A phenylalanine on a helix, with acidic and basic side chains for neighbours, marks this site on inosine-5'-monophosphate dehydrogenase. The binder is a nanobody of 115 residues. Every structure and binding outcome here comes from computation rather than experiment.

Target sequence: MTVNQILSTKGKDVFSILSTNTVFEALTVMSEKNIGAILIIEEGVLKGILSERDYARKIVLKSKSSKKAFVHEIMVTEVFTVSPSDKLEFCMELMSTKRVRHLPVVENDVVVGIISISDVVKAIIEMQKETIAHLNSYITQ

Starting nanobody: QLQLVESGGGLVQAGGSMRLSCAASRNIDFIEMGWHRQAPGKQRELVAKIVVDVTSYADSVKGRFTISRDNTKNTVYLQMNSLKVEDTAVYYCAAQRSVPLRTYWGQGTQVTVSS

A model of the two together, with the target as the first chain:
Amino acid sequence: MTVNQILSTKGKDVFSILSTNTVFEALTVMSEKNIGAILIIEEGVLKGILSERDYARKIVLKSKSSKKAFVHEIMVTEVFTVSPSDKLEFCMELMSTKRVRHLPVVENDVVVGIISISDVVKAIIEMQKETIAHLNSYITQ
Amino acid sequence: QLQLVESGGGLVQAGGSMRLSCAASRNIDFIEMGWHRQAPGKQRELVAKIVVDVTSYADSVKGRFTISRDNTKNTVYLQMNSLKVEDTAVYYCAAQRSVPLRTYWGQGTQVTVSS
């Protein structure tokens, strides 16, 4: 199973903000789109990623205001990515080893999607359901 | 401006081994590094890649090829064992930065496997 197959099921929408947006604005978009992380893209260039975990750790626990803090102050600039042809197992190993829950999907130097750990888990579950259904059909003829 | 220089290619008999090297002009610690190959008349294909310590291989080379890196030398290696005639191609080193998003390519090194 590949990243492209996951994107085909989940959708390819990519939501982004600017580094000069406030953290509050980023959280608002994440809430409205029901996503746990948002990309920072400026003039077509990926600049970073911001997650709800970053907010909790870098703003809330530091007693800062999300309405005053800018995205560039807390965004992660060390961003790991995958390609549409990458295997599910590579994504799982990368997420586990680097302790990241979201991976931008990049094709020809362009962001074409994003996958989360929940997307990966759903894909594994669907693969297992398909395997069980196939075996049952074969056995029951 | 990241520059990549491949070395180690050449002629080898089927069943033999060869090690390719890719020297980077800058630090590669968090950069995805990979080897691609292009046989005559074919599209360039990913052979192996490494992100820090996480690796991935094309099915056609799994168990025969090993990608590794030496961060102290900013160098990535491809150890190729049990070589087959169909492994004959130009091998390219690639580096993908994520911020800013950009892919850098080496000039390529010819690997020829004779029967």
């Amino acid at each position: 199973m590949t990243v492209n197959q996951i994107l085909s099921t989940k959708g390819k929408d990519v939501f982004s903000i600017l580094s000069t947006n406030t953290v509050f604005e980023a959280l608002t978009v994440m809430s409205e789109k029901n996503i746990g992380a948002i990309l920072i893209i400026e003039e077509g260039v990926l600049k970073g990623i911001l997650s709800e975990r970053d907010y909790a750790r870098k703003i809330v626990l530091k007693s800062k205001s999300s309405k005053k803090a800018f995205v560039h102050e807390i965004m992660v600039t060390e961003v790991f990515t995958v390609s549409p042809s990458d295997k599910l197992e590579f994504c799982m190993e990368l997420m586990s080893t680097k302790r990241v829950r979201h991976l931008p999907v990049v094709e020809n130097d362009v962001v074409v999607g994003i996958i989360s750990i929940s997307d990966v888990v759903k894909a594994i579950i669907e693969m297992q359901k398909e395997t069980i259904a196939h075996l049952n059909s074969y056995i029951t003829q | 401006q990241l520059q990549l220089v491949e070395s180690g290619g050449g002629l080898v008999q089927a069943g033999g081994s060869m090690r390719l090297s890719c020297a980077a002009s800058r630090n590669i610690d968090f950069i995805e590094m990979g080897w691609h190959r292009q046989a005559p008349g074919k599209q360039r294909e990913l052979v192996a890649k490494i992100v820090v310590d996480v690796t991935s291989y094309a099915d056609s080379v799994k168990g025969r090829f090993t990608i590794s890196r030496d961060n102290t030398k900013n160098t990535v290696y491809l150890q190729m064992n049990s070589l087959k005639v169909e492994d004959t191609a130009v091998y390219y080193c690639a580096a993908q930065r994520s911020v800013p998003l950009r892919t850098y390519w080496g000039q390529g090194t010819q690997v020829t496997v004779s029967s």

Numbering runs sequentially along each chain, without an antibody scheme. The phenylalanine is the target's Phe90, and the nanobody's CDR2 loop lies against its helix. CDR3 covers strands and loops around target Val79 and Val106, while CDR1 touches target Glu78. Each variant is made from, and compared with, the best design so far, called the incumbent.

## Variant 1: Lys49Pro and Val99Ala

Predicted affinity after Lys49Pro and Val99Ala is greatly reduced. In the incumbent, binder Lys49 forms a salt bridge with target Asp86 and rests against Phe90, while binder Val99 touches target Lys47 and Val79. The variant cannot be placed reliably on the target. Proline removes a charge and constrains the backbone, and alanine offers less nonpolar surface, so either swap could be responsible.

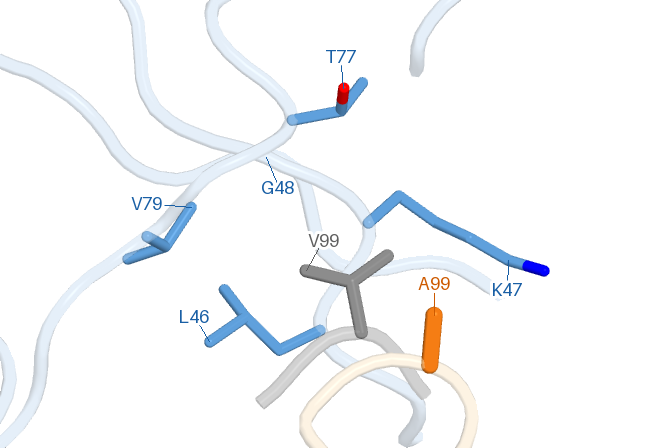
Val99Ala is overlaid on the incumbent's pose near target Lys47, Thr77 and Val79, with the old side chain gray, the new one orange and target residues blue. Only one of the repeated predictions is pictured each time, with dashes for its possible hydrogen bonds; the text goes by what most predictions agree on, which may be fewer bonds.

## Variant 2: Leu101Tyr

It seems from the prediction that the Leu101Tyr variant binds far less strongly than the incumbent. Leu101, in CDR3, nestles against target Val106, Asp109 and Val110. With tyrosine, no dependable binding arrangement emerges. A rigid ring with a polar tip may be a poor match for a surface that accommodates leucine's compact, branched end.

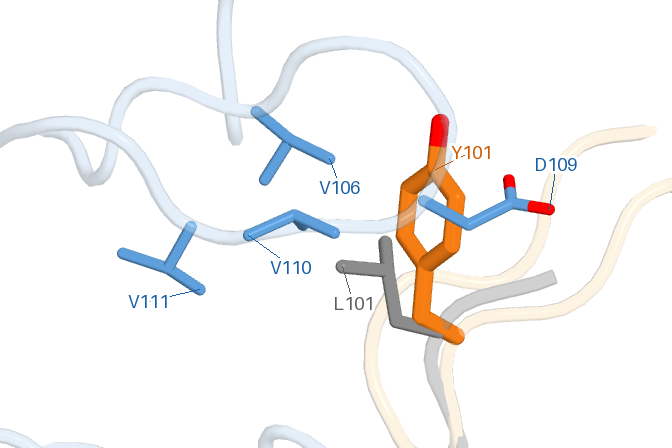
Leu101Tyr is shown with target Val106, Asp109, Val110 and Val111.

## Variant 3: Ser98Ile

For the Ser98Ile variant, the computed verdict is a severely impaired binder. Ser98, also in CDR3, lies against target Val79 and hydrogen-bonds to its backbone. The variant's position on the target is uncertain, but a residue this close to the target's main chain plausibly has no room for isoleucine. The starting design remains the incumbent.

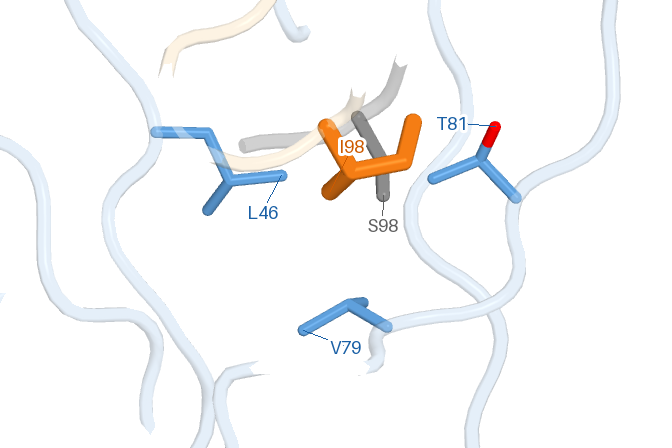
Ser98Ile is shown with target Leu46, Val79 and Thr81.

## Variant 4: Ser56Met

Ser56Met is flagged in the prediction as probably tighter than the incumbent. Serine at this CDR2 position reaches only target Phe90. Methionine keeps that contact and extends to target Asp86 and Lys87, and the backbone of binder Tyr57 gains a hydrogen bond to Lys87. A long, flexible, uncharged chain appears to fill space that serine leaves empty. The swap is carried forward.

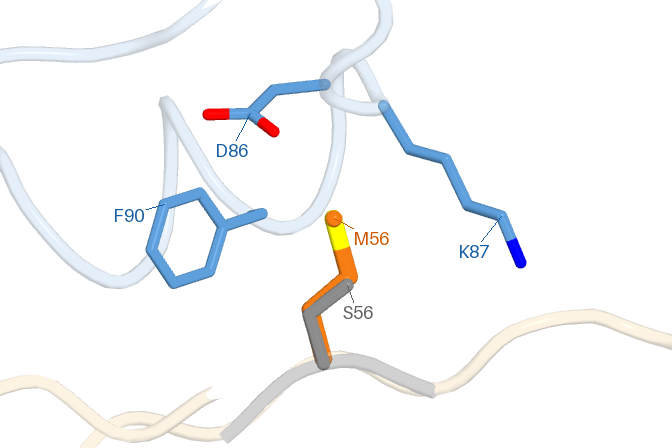
Ser56Met is shown with target Asp86, Lys87 and Phe90.

## Variant 5: Val51Leu

In the modelled complex, the Val51Leu variant binds much less favorably than the incumbent. Val51, in CDR2, sits against target Phe80 and Leu94, and the leucine version finds no trustworthy placement. Both side chains are hydrophobic, so shape is the likelier problem: leucine is longer and branches farther from the backbone, which a snug site may not allow.

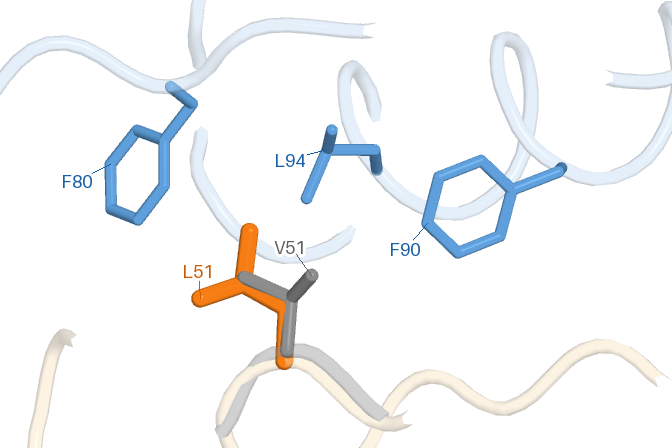
Val51Leu is shown with target Phe80, Phe90 and Leu94.

## Variant 6: Met56Lys

Expected affinity after Met56Lys is sharply reduced. Binder Met56 lies along target Asp86, Lys87 and Phe90, whereas the variant yields no reliable contacts to inspect. Lysine resembles methionine in reach and might in principle pair with Asp86. Repulsion from Lys87, or the cost of taking a charge out of water beside Phe90, may outweigh that attraction.

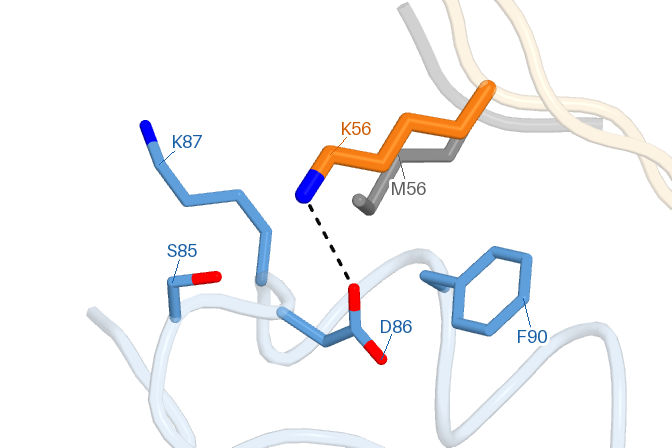
Met56Lys is shown with target Ser85, Asp86, Lys87 and Phe90.

## Variant 7: Met56Trp

As modelled, the Met56Trp variant seems to bind far less strongly than the incumbent. An aromatic ring could in principle stack on target Phe90, yet no convincing complex results. Tryptophan is broad and rigid, and probably cannot follow methionine's path past target Asp86 and Lys87. Met56 stays.

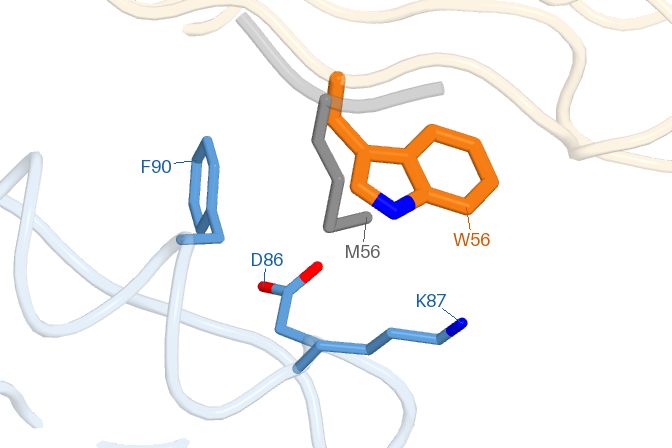
Met56Trp is shown with target Asp86, Lys87 and Phe90.

## Variant 8: Phe30Ser and Ser98Ala

For Phe30Ser with Ser98Ala, the predicted verdict is an improved binder. In CDR1, Phe30 leans on target Glu78, while its replacement hydrogen-bonds to that residue, a natural pairing for a hydroxyl. In CDR3, Ala98 still touches target Val79 but gives up serine's hydrogen bond. That bond thus looks dispensable, which supports bulk as the trouble with isoleucine.

Elsewhere, binder Lys62 comes near the similarly charged target Lys87, and binder Leu101 loses a contact with target Leu46. Both swaps are carried forward, though neither can be credited alone.

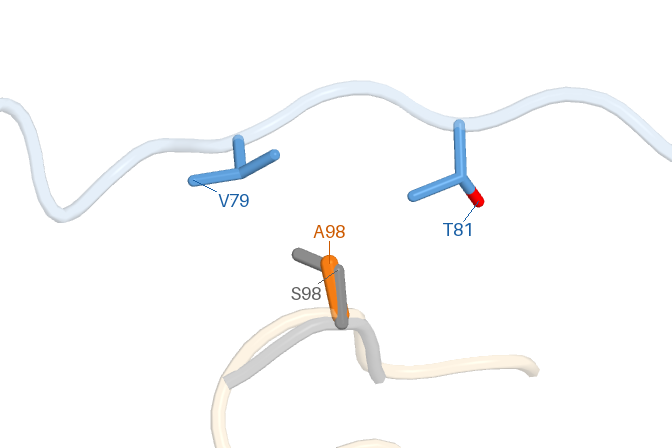
Ser98Ala is shown with target Val79 and Thr81.

## Variant 9: Val54Asn and Met56Glu

The prediction flags Val54Asn with Met56Glu as probably far looser than the incumbent. Binder Val54 meets Phe90, Glu93, Leu94 and Thr97 on the target helix, and binder Met56 also covers Phe90. The variant has no well-defined binding mode. Putting polar groups against this partly hydrophobic face is a likely cost, and glutamate may also repel target Asp86, but the two swaps cannot be separated.

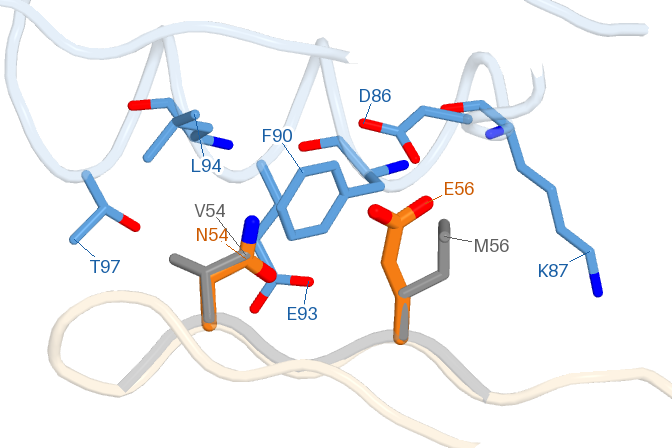
Val54Asn and Met56Glu are overlaid on the incumbent's pose near target Asp86, Lys87, Phe90, Glu93, Leu94 and Thr97.

## Variant 10: Val52Asp

Computed affinity after Val52Asp is improved. Val52, in CDR2, simply rests against target Lys98. Aspartate preserves the contact and adds a salt bridge, while binder Ser30 gains a contact with target Phe80. The likely lesson is that a nonpolar residue beside a lysine can leave a useful charge pairing unused. Asp52 joins the incumbent.

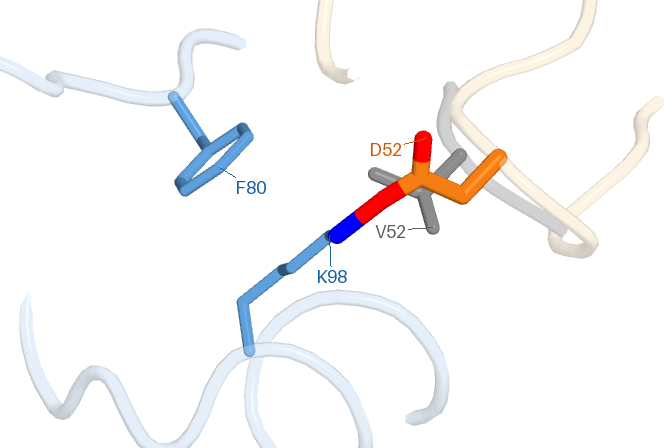
Val52Asp is shown with target Phe80 and Lys98.

## Variant 11: Val54Ile and Gln96Leu

In the computed complex, the variant with Val54Ile and Gln96Leu binds more favorably than the incumbent. Binder Val54 at this stage touches target Phe90, Glu93 and Thr97, and the longer isoleucine reaches Leu94 as well. In CDR3, Gln96 hydrogen-bonds to target Thr81, whereas leucine only grazes Thr81 and Val106. Fuller coverage of the helix is a plausible explanation, although neither swap is tested alone. Both are carried forward.

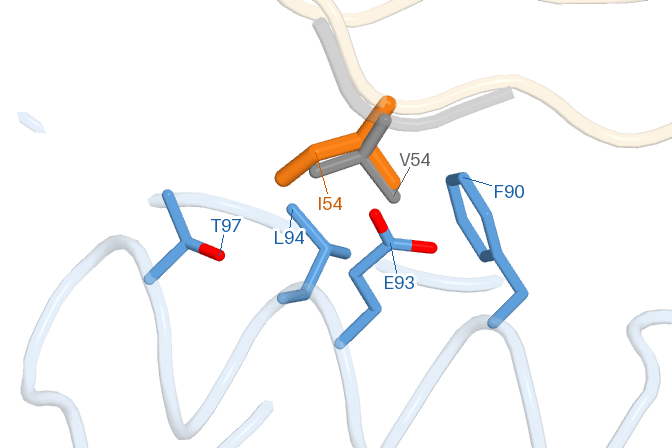
Val54Ile is shown with target Phe90, Glu93, Leu94 and Thr97.

## Variant 12: Ile54Leu and Val99Thr

The variant with Ile54Leu and Val99Thr seems, by prediction, to bind about as strongly as the incumbent. Binder Leu54 stays on the helix but loses target Phe90. Binder Thr99 retains target Lys47 and Val79, adds Leu46, and replaces a simple contact with Thr77 by a hydrogen bond to its backbone. Binder Pro100 also picks up Lys47. Gains and losses may cancel, or each may be small. Neither swap is kept.

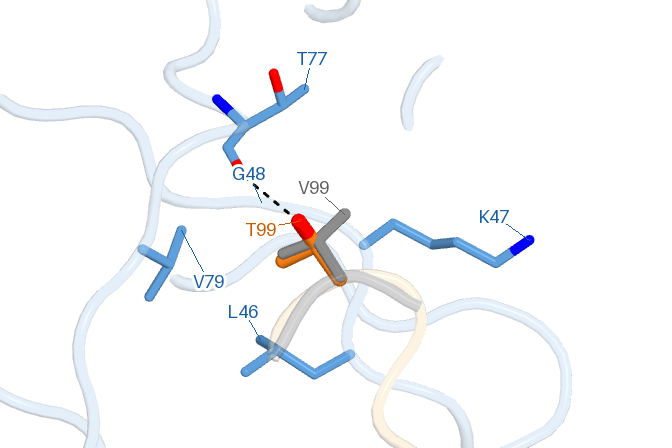
Val99Thr is shown with target Leu46, Lys47, Thr77 and Val79.

## Variant 13: Leu101Arg

The modelled verdict on Leu101Arg is a greatly impaired binder. The incumbent's Leu101 touches target Leu46, Val106, Asp109 and Val110, and shares a main-chain hydrogen bond with Leu46. Arginine gains a salt bridge with Asp109 but loses Leu46 and Val110.

The rest of CDR3 changes too. Although binder Val99 picks up target Leu46, it leaves Thr77; binder Ala98 leaves target Val79; and binder Thr103 loses its backbone hydrogen bond to Asp109. The salt bridge apparently cannot repay a less well seated loop.

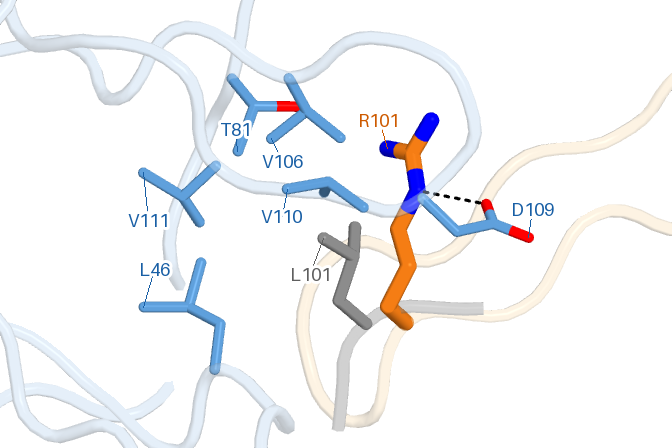
Leu101Arg is shown with target Leu46, Val106, Asp109 and Val110.

## Variant 14: Tyr57Glu

Tyr57Glu is flagged as probably indistinguishable from the incumbent in predicted binding. This CDR2 residue hydrogen-bonds to target Lys87 through its backbone both before and after the swap. Neither side chain makes a contact of its own, which likely explains why so large a chemical change matters so little. Tyr57 stays.

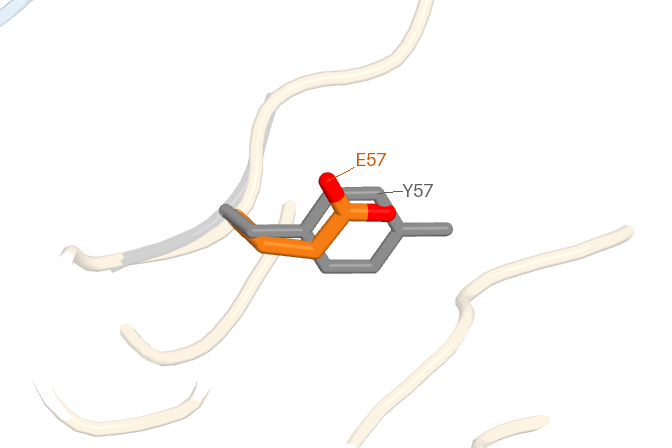
Tyr57Glu is shown with no target residue near enough to be drawn.

## Variant 15: Leu101Asn and Arg102Asn

In the predicted complex, the variant with Leu101Asn and Arg102Asn binds less favorably than the incumbent. Binder Asn101 stays against target Leu46 and hydrogen-bonds to the backbones of Leu46 and Asp109, but gives up leucine's contacts with target Val106 and Val110. Binder Val99 exchanges target Thr77 for Leu46. Binder residue 102 merely brushes Asp109 in either form, so lost hydrophobic contact at 101 is the likelier, though unproven, cause. Both swaps are dropped.

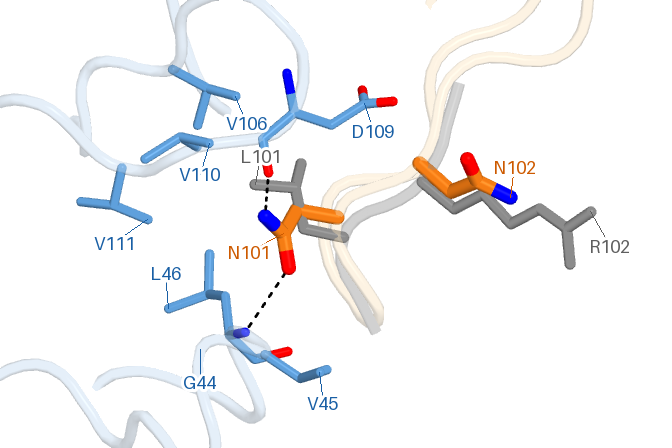
Leu101Asn and Arg102Asn are shown with target Leu46, Val106, Asp109 and Val110.

## Variant 16: Leu101Met

Predicted affinity after Leu101Met is reduced. Methionine keeps contact with target Leu46, Val106 and Asp109, and binder Val99 gains Leu46, but the contact with target Val110 and the main-chain hydrogen bond to Leu46 disappear. Since methionine is also hydrophobic, this suggests that leucine's branched shape matters as well. Leu101 stays.

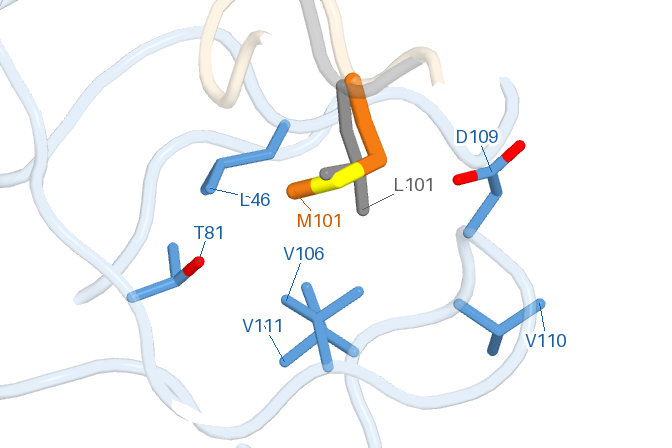
Leu101Met is shown with target Leu46, Val106, Asp109 and Val110.

## The resulting design

The best design overall is variant 11, which is predicted to bind far better than the start. It carries Phe30Ser, Val52Asp, Val54Ile, Ser56Met, Gln96Leu and Ser98Ala, and its interface is modelled with confidence.

Final nanobody: QLQLVESGGGLVQAGGSMRLSCAASRNIDSIEMGWHRQAPGKQRELVAKIVDDITMYADSVKGRFTISRDNTKNTVYLQMNSLKVEDTAVYYCAALRAVPLRTYWGQGTQVTVSS

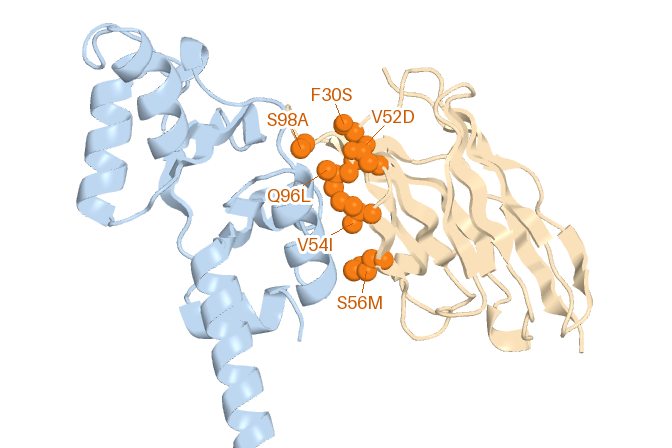
The whole final complex is shown with the target pale blue, the binder pale orange and the side chains that differ from the start as orange spheres.

## What this target wants from a binder

Around target Phe90 and Leu94, the predictions favor closely fitted nonpolar side chains from CDR2: valine at 51, an aliphatic residue such as isoleucine at 54, and methionine at 56. Complementary charges border this patch, with binder Lys49 meeting target Asp86, binder Asp52 meeting target Lys98, and the binder's framework Asp59 meeting target Lys87.

In CDR3, they favor a small residue at 98 against target Val79, and leucine at 101 against target Leu46, Val106 and Val110, with binder Thr103 hydrogen-bonding to target Asp109. Binder Ser30 and Leu96 are supported only as members of paired swaps, and position 57 accepts either tyrosine or glutamate.

The predictions argue against extra bulk at binder positions 51 and 98, a charge or a large ring at 56, polar residues at 54 and 56 together, and trading leucine's fit at 101 for a salt bridge or hydrogen bonds.